The target was RNA polymerase subunit sigma-70 from Sphingobacterium.

Target sequence: METKEMECYLQLDETEAIIQLNHGSESSFTSIYHRHHQKIYGNILKVVHSPEHAQEILQDVFLSLWQNRYKIDKNRPLENWLFVVSFNKSMDFLKRKLREHIDFVEDYDKLYVNIEDVQEQDDIITEQLRILEEAIGQLSPRKKEVFRLCRYEGYSKERVAEMLDLSVNSVSEYLKQANKSIKQYVAGSNPYAYENGVLLLLSACIYM

Starting binder sequence: LIEALRALADVVENNGPPGVSPQGERELSRAIREFRAALEAARPMSELERLRTLLAALERFEDAVQPVFERALPGPQ

Predicted complex (target, then binder):
């Protein structure tokens, strides 16, 4: 590693780096990325709480920098531009998550209002639980085990990691994959009638 | 999610852009206080009511901070 040379290179005047960036210099873009990415990533990660999504947003931030390279004002701190763009993308991520959650809950409320007859509600809940058990049954053995321990038995991710000799990150990844597989199975089984039931099923079993 | 929304306010407060005027700082401080208050006020609500309240609070927060950011950073949005 040429750490000493990298530090000297990163000490280049940022105004000059921006001027070269304005003219399409890929090396200046790379220098700017190395100087700023850790701080920007840290801010995004604090908000989105997912290394995978934070990395995607970070990539989108620097893609936006490259796309707008001709417009970057060399007389203004580039850090401020990067902060505002990353903040806006993180905020858009949170708005999207809120809207998706509202849509799920609204669909659940509509289902319950439309099926207020006592017997029909019980039959729908029973059918939803049956479909959930079928979906869980389709999971691979390790995904199924992690899902049941976290969601049915209520253990924390840390506790399940200890019980299964896994990292906490591995447990989180298994849960992510299990949730995705369950949603796909339920959607495939009856996408018209059970999309609202998927929300109910997930709310009862996943806790959101 | 509420923790993510709190983190959004913390990022602006602790790591916000330099060069904001004293008036801009007061506007950000007010927006942050109002956003945090709305987050706490949503806690006892039913889930759907809470989610709608949180989204509205986030949109108001966006509306309050964007003009300050634009005055401090003329350029692409």
């Amino acid at each position: 590693m040429e750490t000493k040379e990298m530090e000297c290179y990163l000490q280049l005047d940022e105004t000059e780096a921006i001027i070269q960036l304005n003219h399409g210099s890929e090396s200046s873009f790379t220098s700017i990325y190395h100087r700023h990415h850790q701080k920007i990533y840290g801010n995004i990660l604090k908000v989105v709480h997912s290394p995978e999504h934070a990395q995607e947003i970070l990539q989108d931030v620097f893609l936006s920098l490259w796309q707008n390279r001709y417009k970057i004002d060399k007389n203004r701190p580039l850090e401020n531009w990067l902060f505002v763009v990353s903040f806006n993308k993180s905020m858009d991520f949170l708005k999207r998550k809120l809207r998706e959650h509202i849509d799920f809950v609204e669909d659940y409320d509509k289902l319950y209002v439309n099926i207020e007859d006592v017997q029909e509600q019980d039959d729908i809940i029973t059918e939803q639980l049956r479909i959930l058990e079928e979906a869980i049954g389709q999971l691979s053995p390790r995904k199924k085990e992690v899902f049941r321990l976290c969601r049915y038995e209520g253990y924390s991710k840390e506790r399940v990691a200890e019980m299964l000799d896994l990292s906490v990150n591995s447990v989180s990844e298994y849960l992510k994959q299990a949730n995705k597989s369950i949603k796909q199975y339920v959607a495939g089984s009856n996408p018209y009638a059970y999309e609202n039931g998927v929300l109910l099923l997930l709310s009862a079993c996943i806790y959101m | 999610l509420i923790e993510a929304l709190r983190a959004l306010a913390d990022v602006v407060e602790n790591n916000g852009p330099p060069g904001v005027s004293p008036q801009g700082e007061r506007e950000l401080s007010r927006a942050i206080r109002e956003f945090r208050a709305a987050l706490e006020a949503a806690r006892p609500m039913s889930e759907l009511e809470r989610l709608r309240t949180l989204l509205a609070a986030l949109e108001r927060f966006e509306d309050a901070v964007q003009p300050v950011f634009e005055r401090a950073l003329p350029g692409p949005q």

Nothing here was measured: every structure and outcome is a computed prediction.

The first trial, p.Glu62Trp in the starting binder, was predicted to be deleterious. In binder helix 3, Glu62 had formed a salt bridge with target Lys95, despite lying near the negatively charged Asp92. Tryptophan touched target Asn88, Met91 and Asp92, but apparently could not make up for the lost charge pair. The starting binder remained the template, the best design so far.

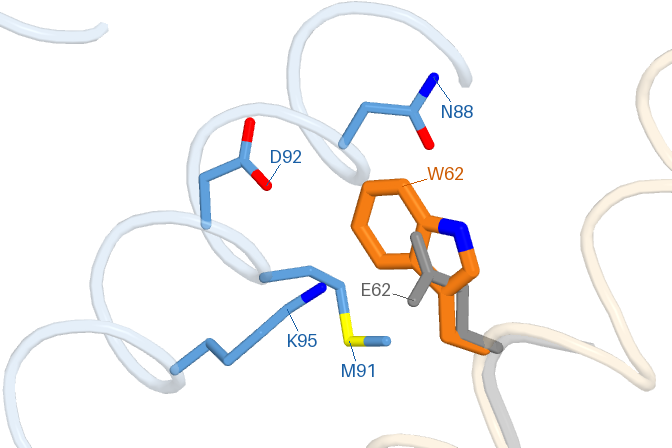
Binder p.Glu62Trp, with the old side chain in gray, the new in orange, and target Asn88, Met91, Asp92 and Lys95 in blue. Only one of the repeated predictions is pictured each time, with dashes for its possible hydrogen bonds; the description keeps to bonds found in a majority of the models.

In the same helix, p.Leu51Lys was predicted to be deleterious. Leucine had rested against target His101 and Ile102, whereas lysine touched Leu98 and His101 and left Ile102. A charged group probably suited this largely nonpolar patch poorly.

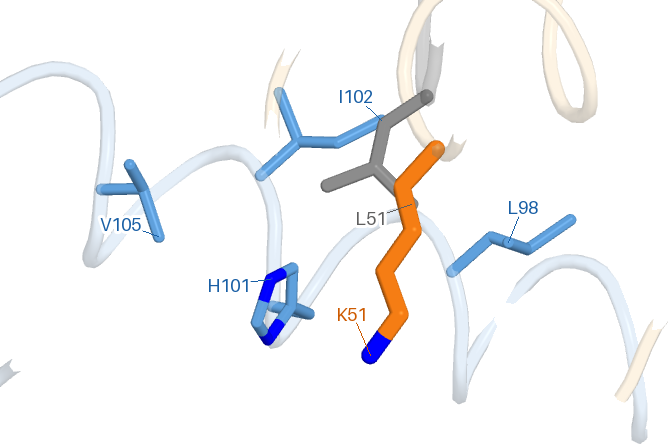
Binder p.Leu51Lys beside target Leu98, His101, Ile102 and Val105.

For p.Glu62Met, the predicted effect was deleterious. Methionine kept the contact with target Met91 and removed the like-charge pairing with Asp92, but gave up the bridge to Lys95. As with tryptophan, the attraction lost seemed to outweigh any repulsion relieved.

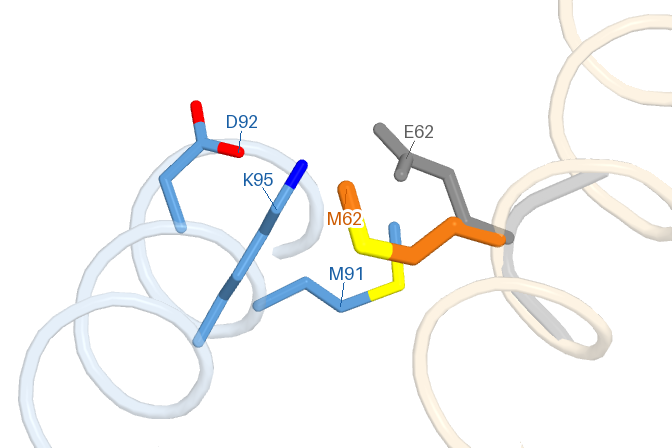
Binder p.Glu62Met with target Met91, Asp92 and Lys95.

The helix 1 mutation p.Val11Trp was predicted to be beneficial. Valine had reached only target Asn43 and Phe83; the broad indole ring also met Ile44, Val47, Ser86 and Phe87. Filling this mostly hydrophobic site likely outweighed losses elsewhere, including the hydrogen bond from binder Asn15 to target Asn43. This variant became the template.

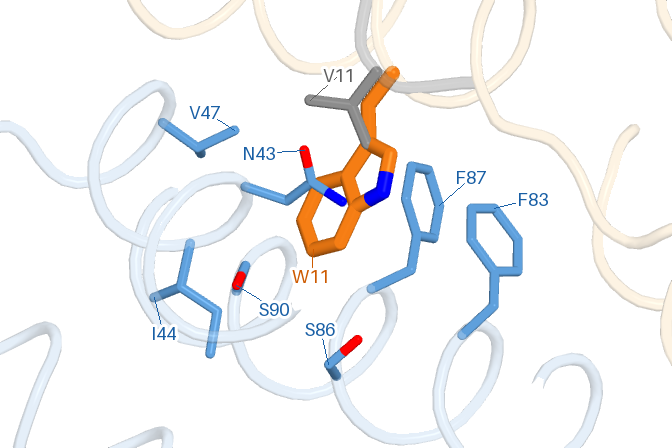
Binder p.Val11Trp among target Asn43, Ile44, Val47, Phe83, Ser86 and Phe87.

In the loop after helix 1, p.Pro17Leu was predicted to be neutral. Leucine lay against target Asn80 and Phe83 just as proline had, suggesting that either nonpolar side chain could serve. The template kept proline.

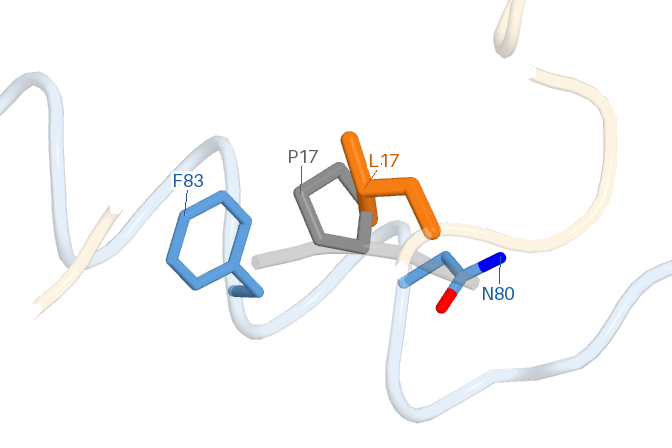
Binder p.Pro17Leu next to target Asn80 and Phe83.

The pair p.Glu3His + p.Glu62Phe was predicted to be strongly deleterious. Binder position 3, in helix 1, only grazed target His49 with either residue. Phe62 touched target Asn88 and Met91 without bridging to Lys95, and binder Gln66 lost its hydrogen bond to target Asn88. The result fitted the earlier trials at position 62, though neither mutation's share was isolated.

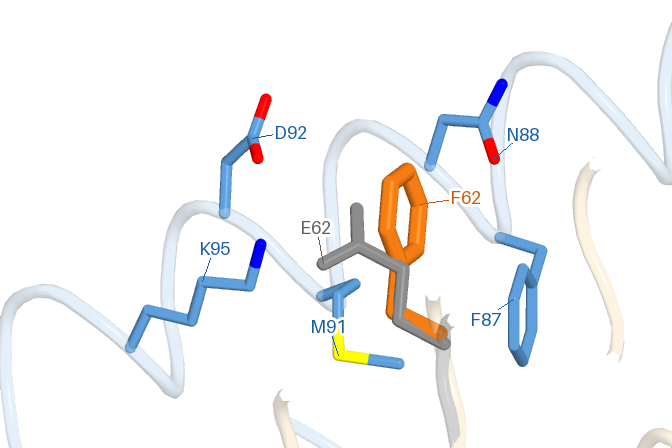
Binder p.Glu62Phe with target Phe87, Asn88, Met91, Asp92 and Lys95.

Combining p.Glu62Trp + p.Phe69Leu in helix 3 gave a strongly deleterious prediction. Tryptophan touched target Lys95 this time but could not pair with its charge. Leu69 kept target Phe83 and Phe87 while losing Val84, and binder Pro18 lost its backbone hydrogen bond to target Asn80. Removing the ring at position 69 may have compounded the cost of replacing Glu62.

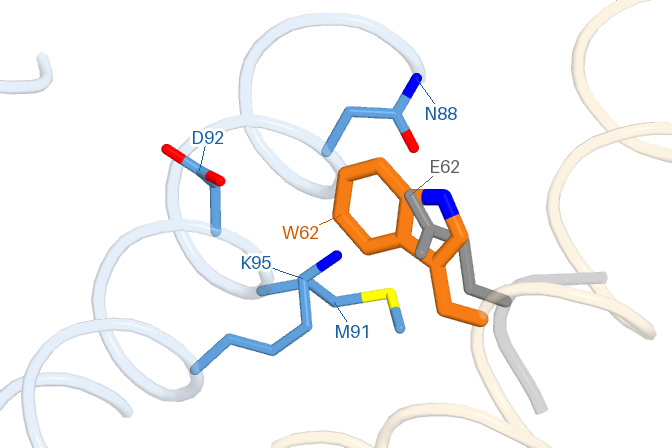
Binder p.Glu62Trp facing target Asn88, Met91, Asp92 and Lys95.

The trial of p.Glu40Asp + p.Leu51Asp was predicted to be deleterious. Binder position 40, in helix 2, made no consistent target contact before or after. Asp51 retained target His101 and Ile102, added Leu98 and hydrogen-bonded to His101, so the contacts alone did not explain the decline. As with lysine, drawing a charge out of water there may have been costly.

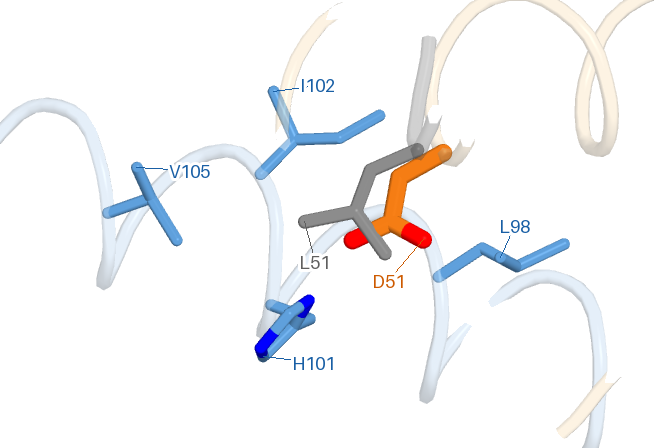
Binder p.Leu51Asp near target Leu98, His101, Ile102 and Val105.

Together, the helix 3 mutations p.Leu55Pro + p.Pro74Leu were predicted to be strongly deleterious. Leu55 had spanned target Lys95, Leu98, Arg99 and Ile102, of which proline kept only Ile102, while Leu74 lost touch with target Arg76. Binder Glu47 and Leu48 also shed contacts. Proline lacks the backbone hydrogen that stabilizes a helix, so distortion at position 55 was a plausible cause, though it was not tried alone.

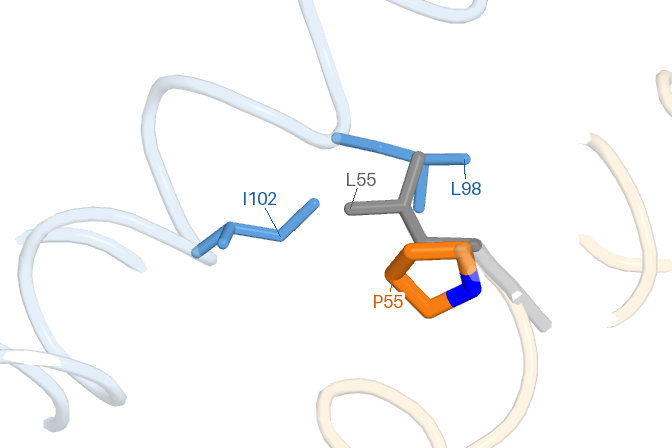
Binder p.Leu55Pro with target Leu98 and Ile102, the old binder superimposed on the new pose.

With p.Trp11Lys, the predicted effect was deleterious. Lysine still met target Asn43 and Phe83 and formed a hydrogen bond to Ser86, but lost Ile44, Val47 and Phe87. The polar bond appeared a poor exchange for the ring's hydrophobic coverage.

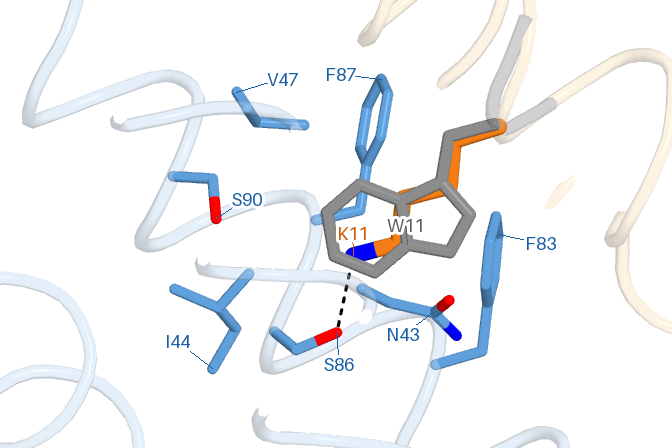
Binder p.Trp11Lys among target Asn43, Ile44, Val47, Phe83, Ser86 and Phe87.

Near the start of helix 3, p.Leu48Tyr was predicted to be neutral. Tyrosine preserved the contacts with target Val105 and Glu106 and added a hydrogen bond to Glu106, while binder Glu47 lost its bond to target His101. Gain and loss may have cancelled, and leucine stayed.

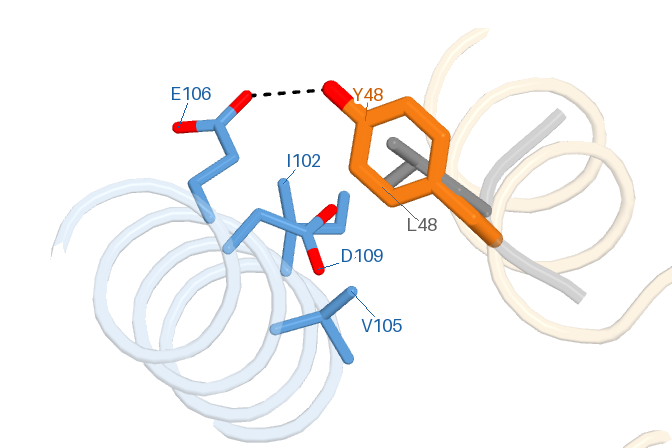
Binder p.Leu48Tyr alongside target Ile102, Val105, Glu106 and Asp109.

The combination p.Pro18Ser + p.Pro74Tyr was predicted to be strongly beneficial. In the binder loop, Ser18 kept proline's backbone hydrogen bond to target Asn80 and added a side-chain bond, a natural pairing of hydroxyl and amide. Tyr74 only brushed target Arg76 and Trp81, where proline had leaned on Arg76, but binder Leu73 gained a backbone hydrogen bond to that arginine. Removing the prolines may have let the backbone settle more favorably. Neither mutation could be credited alone, and both entered the template.

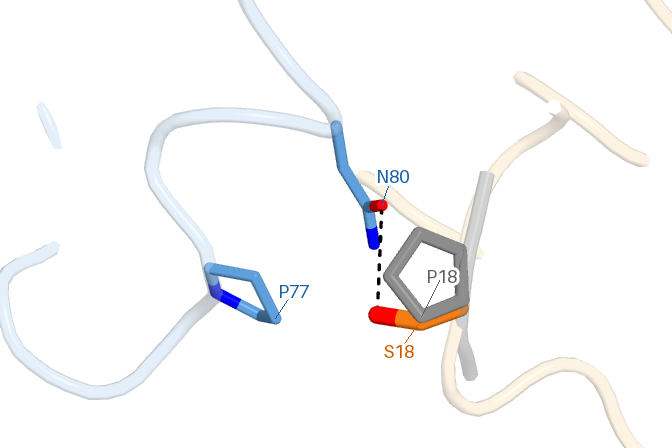
Binder p.Pro18Ser beside target Pro77 and Asn80.

For p.Trp11Tyr + p.Leu58Ile, the prediction was neutral. Tyr11 retained target Asn43, Phe83 and Phe87 and hydrogen-bonded to Ser86, but lost Ile44 and Val47. In helix 3, Ile58 kept target Met91 and Lys95 but lost Leu94, which binder Leu5 picked up. Another aromatic ring thus seemed tolerable at position 11, at least in this pairing. Neither mutation was carried forward.

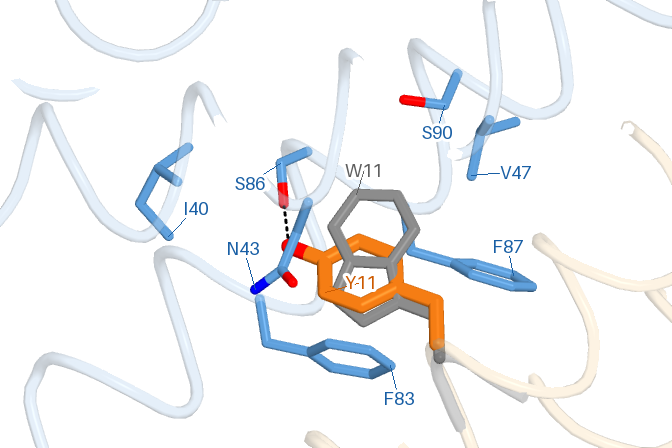
Binder p.Trp11Tyr with target Asn43, Val47, Phe83, Ser86 and Phe87.

In helix 1, p.Ala4Ser was predicted to be neutral. Serine maintained alanine's contact with target Leu94 and added hydrogen bonds to His49 and the backbone of Val47. These may only have repaid the hydroxyl's lost bonds to water. The template was unchanged.

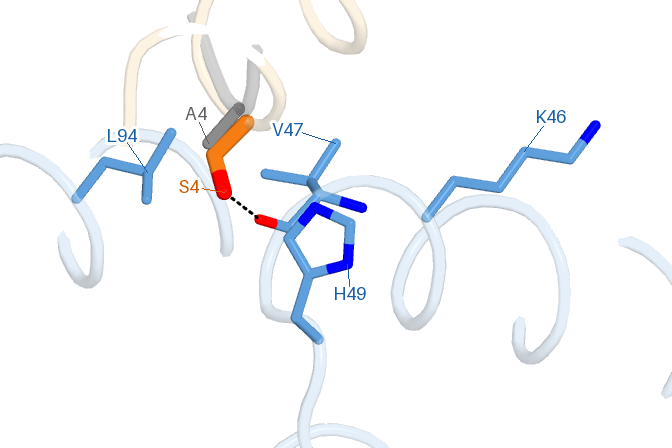
Binder p.Ala4Ser near target Lys46, Val47, His49 and Leu94.

The trial of p.Leu1Met + p.Ala4Ser was predicted to be beneficial. At the binder's N-terminus, leucine had touched only target Leu98, whereas the longer, flexible methionine reached Leu94 as well. Ser4 made the same bonds as in the previous trial. Since serine alone had been neutral, methionine appeared to make the difference, whether by itself or in concert with serine. Both joined the template.

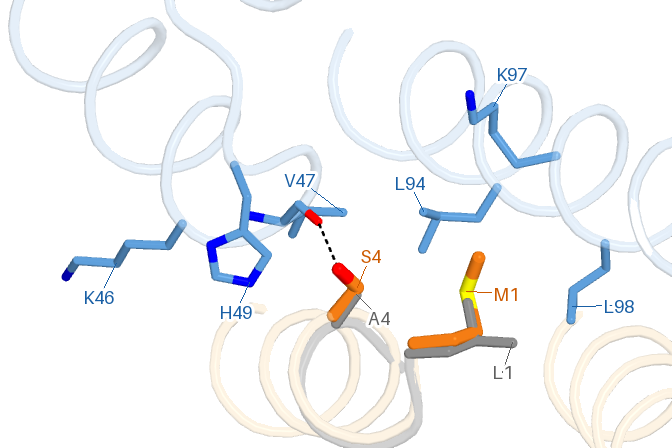
Binder p.Leu1Met + p.Ala4Ser with target Val47, His49, Leu94 and Leu98.

Introducing p.Leu8Lys + p.Gly75Tyr had a deleterious predicted effect. In helix 1, Lys8 retained leucine's contacts with target Val47, Phe87, Met91 and Leu94, adding hydrogen bonds to Ser90 and the Phe87 backbone. In the binder's tail, position 75 kept its backbone bond to target Arg76. Lost contacts therefore offered no explanation. Burying a charge among hydrophobic residues was a likely cost, although replacing the flexible glycine could also have mattered.

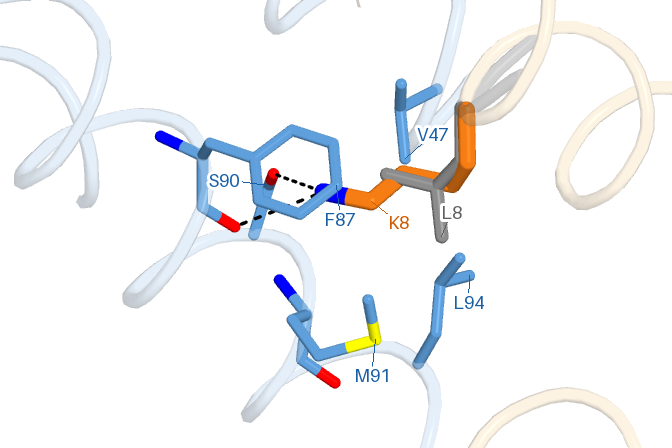
Binder p.Leu8Lys among target Val47, Phe87, Ser90, Met91 and Leu94.

The mutations p.Glu3Asp + p.Glu59Gln were predicted to be neutral. Binder position 3 still only skimmed target His49. In helix 3, Gln59 gave up glutamate's salt bridge to target Arg99 and made just a glancing contact with Lys95. This bridge seemed more dispensable than that of binder Glu62. Neither mutation was kept.

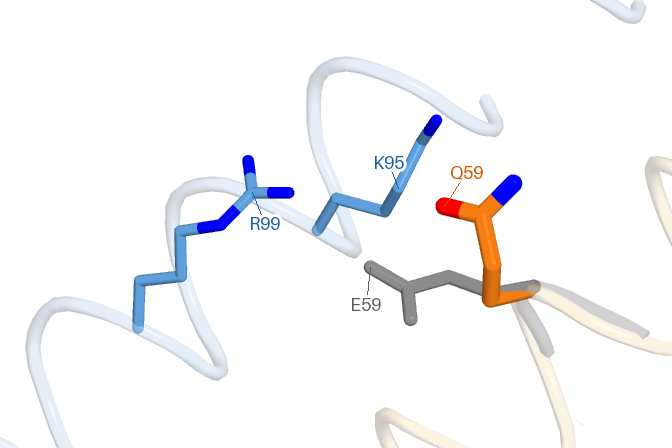
Binder p.Glu59Gln with target Lys95 and Arg99.

The best design overall carried p.Leu1Met + p.Ala4Ser + p.Val11Trp + p.Pro18Ser + p.Pro74Tyr. Relative to the start, this set was predicted to be strongly beneficial, and its interface was modelled with confidence.

Final binder sequence: MIESLRALADWVENNGPSGVSPQGERELSRAIREFRAALEAARPMSELERLRTLLAALERFEDAVQPVFERALYGPQ

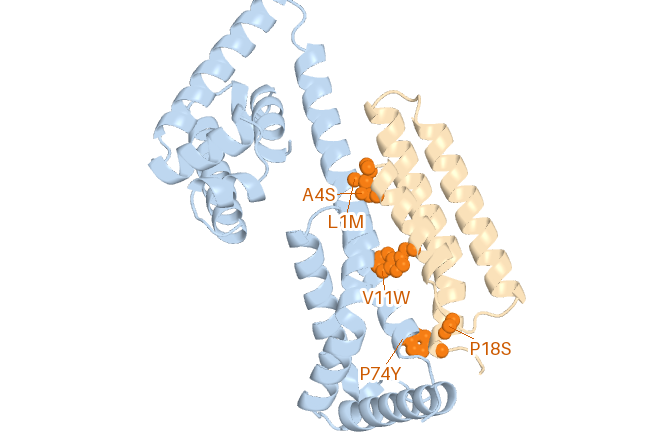
The whole final complex, with the target in pale blue, the binder in pale orange and the side chains that differ from the start as orange spheres.

Against this target, the predictions favored a binder whose helices 1 and 3 covered a hydrophobic strip formed by target Val47, Phe83, Phe87, Met91, Leu94, Leu98 and Ile102. On the binder, that meant a large aromatic residue at position 11 and methionine at position 1, alongside Ser4. The best design also retained leucines at 8, 51, 55 and 58 and phenylalanine at 69, though of these only position 51 was varied alone. Among polar contacts, the predictions favored binder Glu62 opposite target Lys95, and the binder pair Ser18 and Tyr74, which came with added hydrogen bonds to target Asn80 and Arg76. Binder positions 17, 48 and 59 appeared more tolerant.

The predictions argued against trading binder Glu62 for a hydrophobic residue and against lysine at 11 or 51. On the weaker evidence of paired mutations, they also disfavored lysine at 8, aspartate at 51 and proline at 55. Extra hydrogen bonds did not rescue any variant that placed a charge on the hydrophobic strip.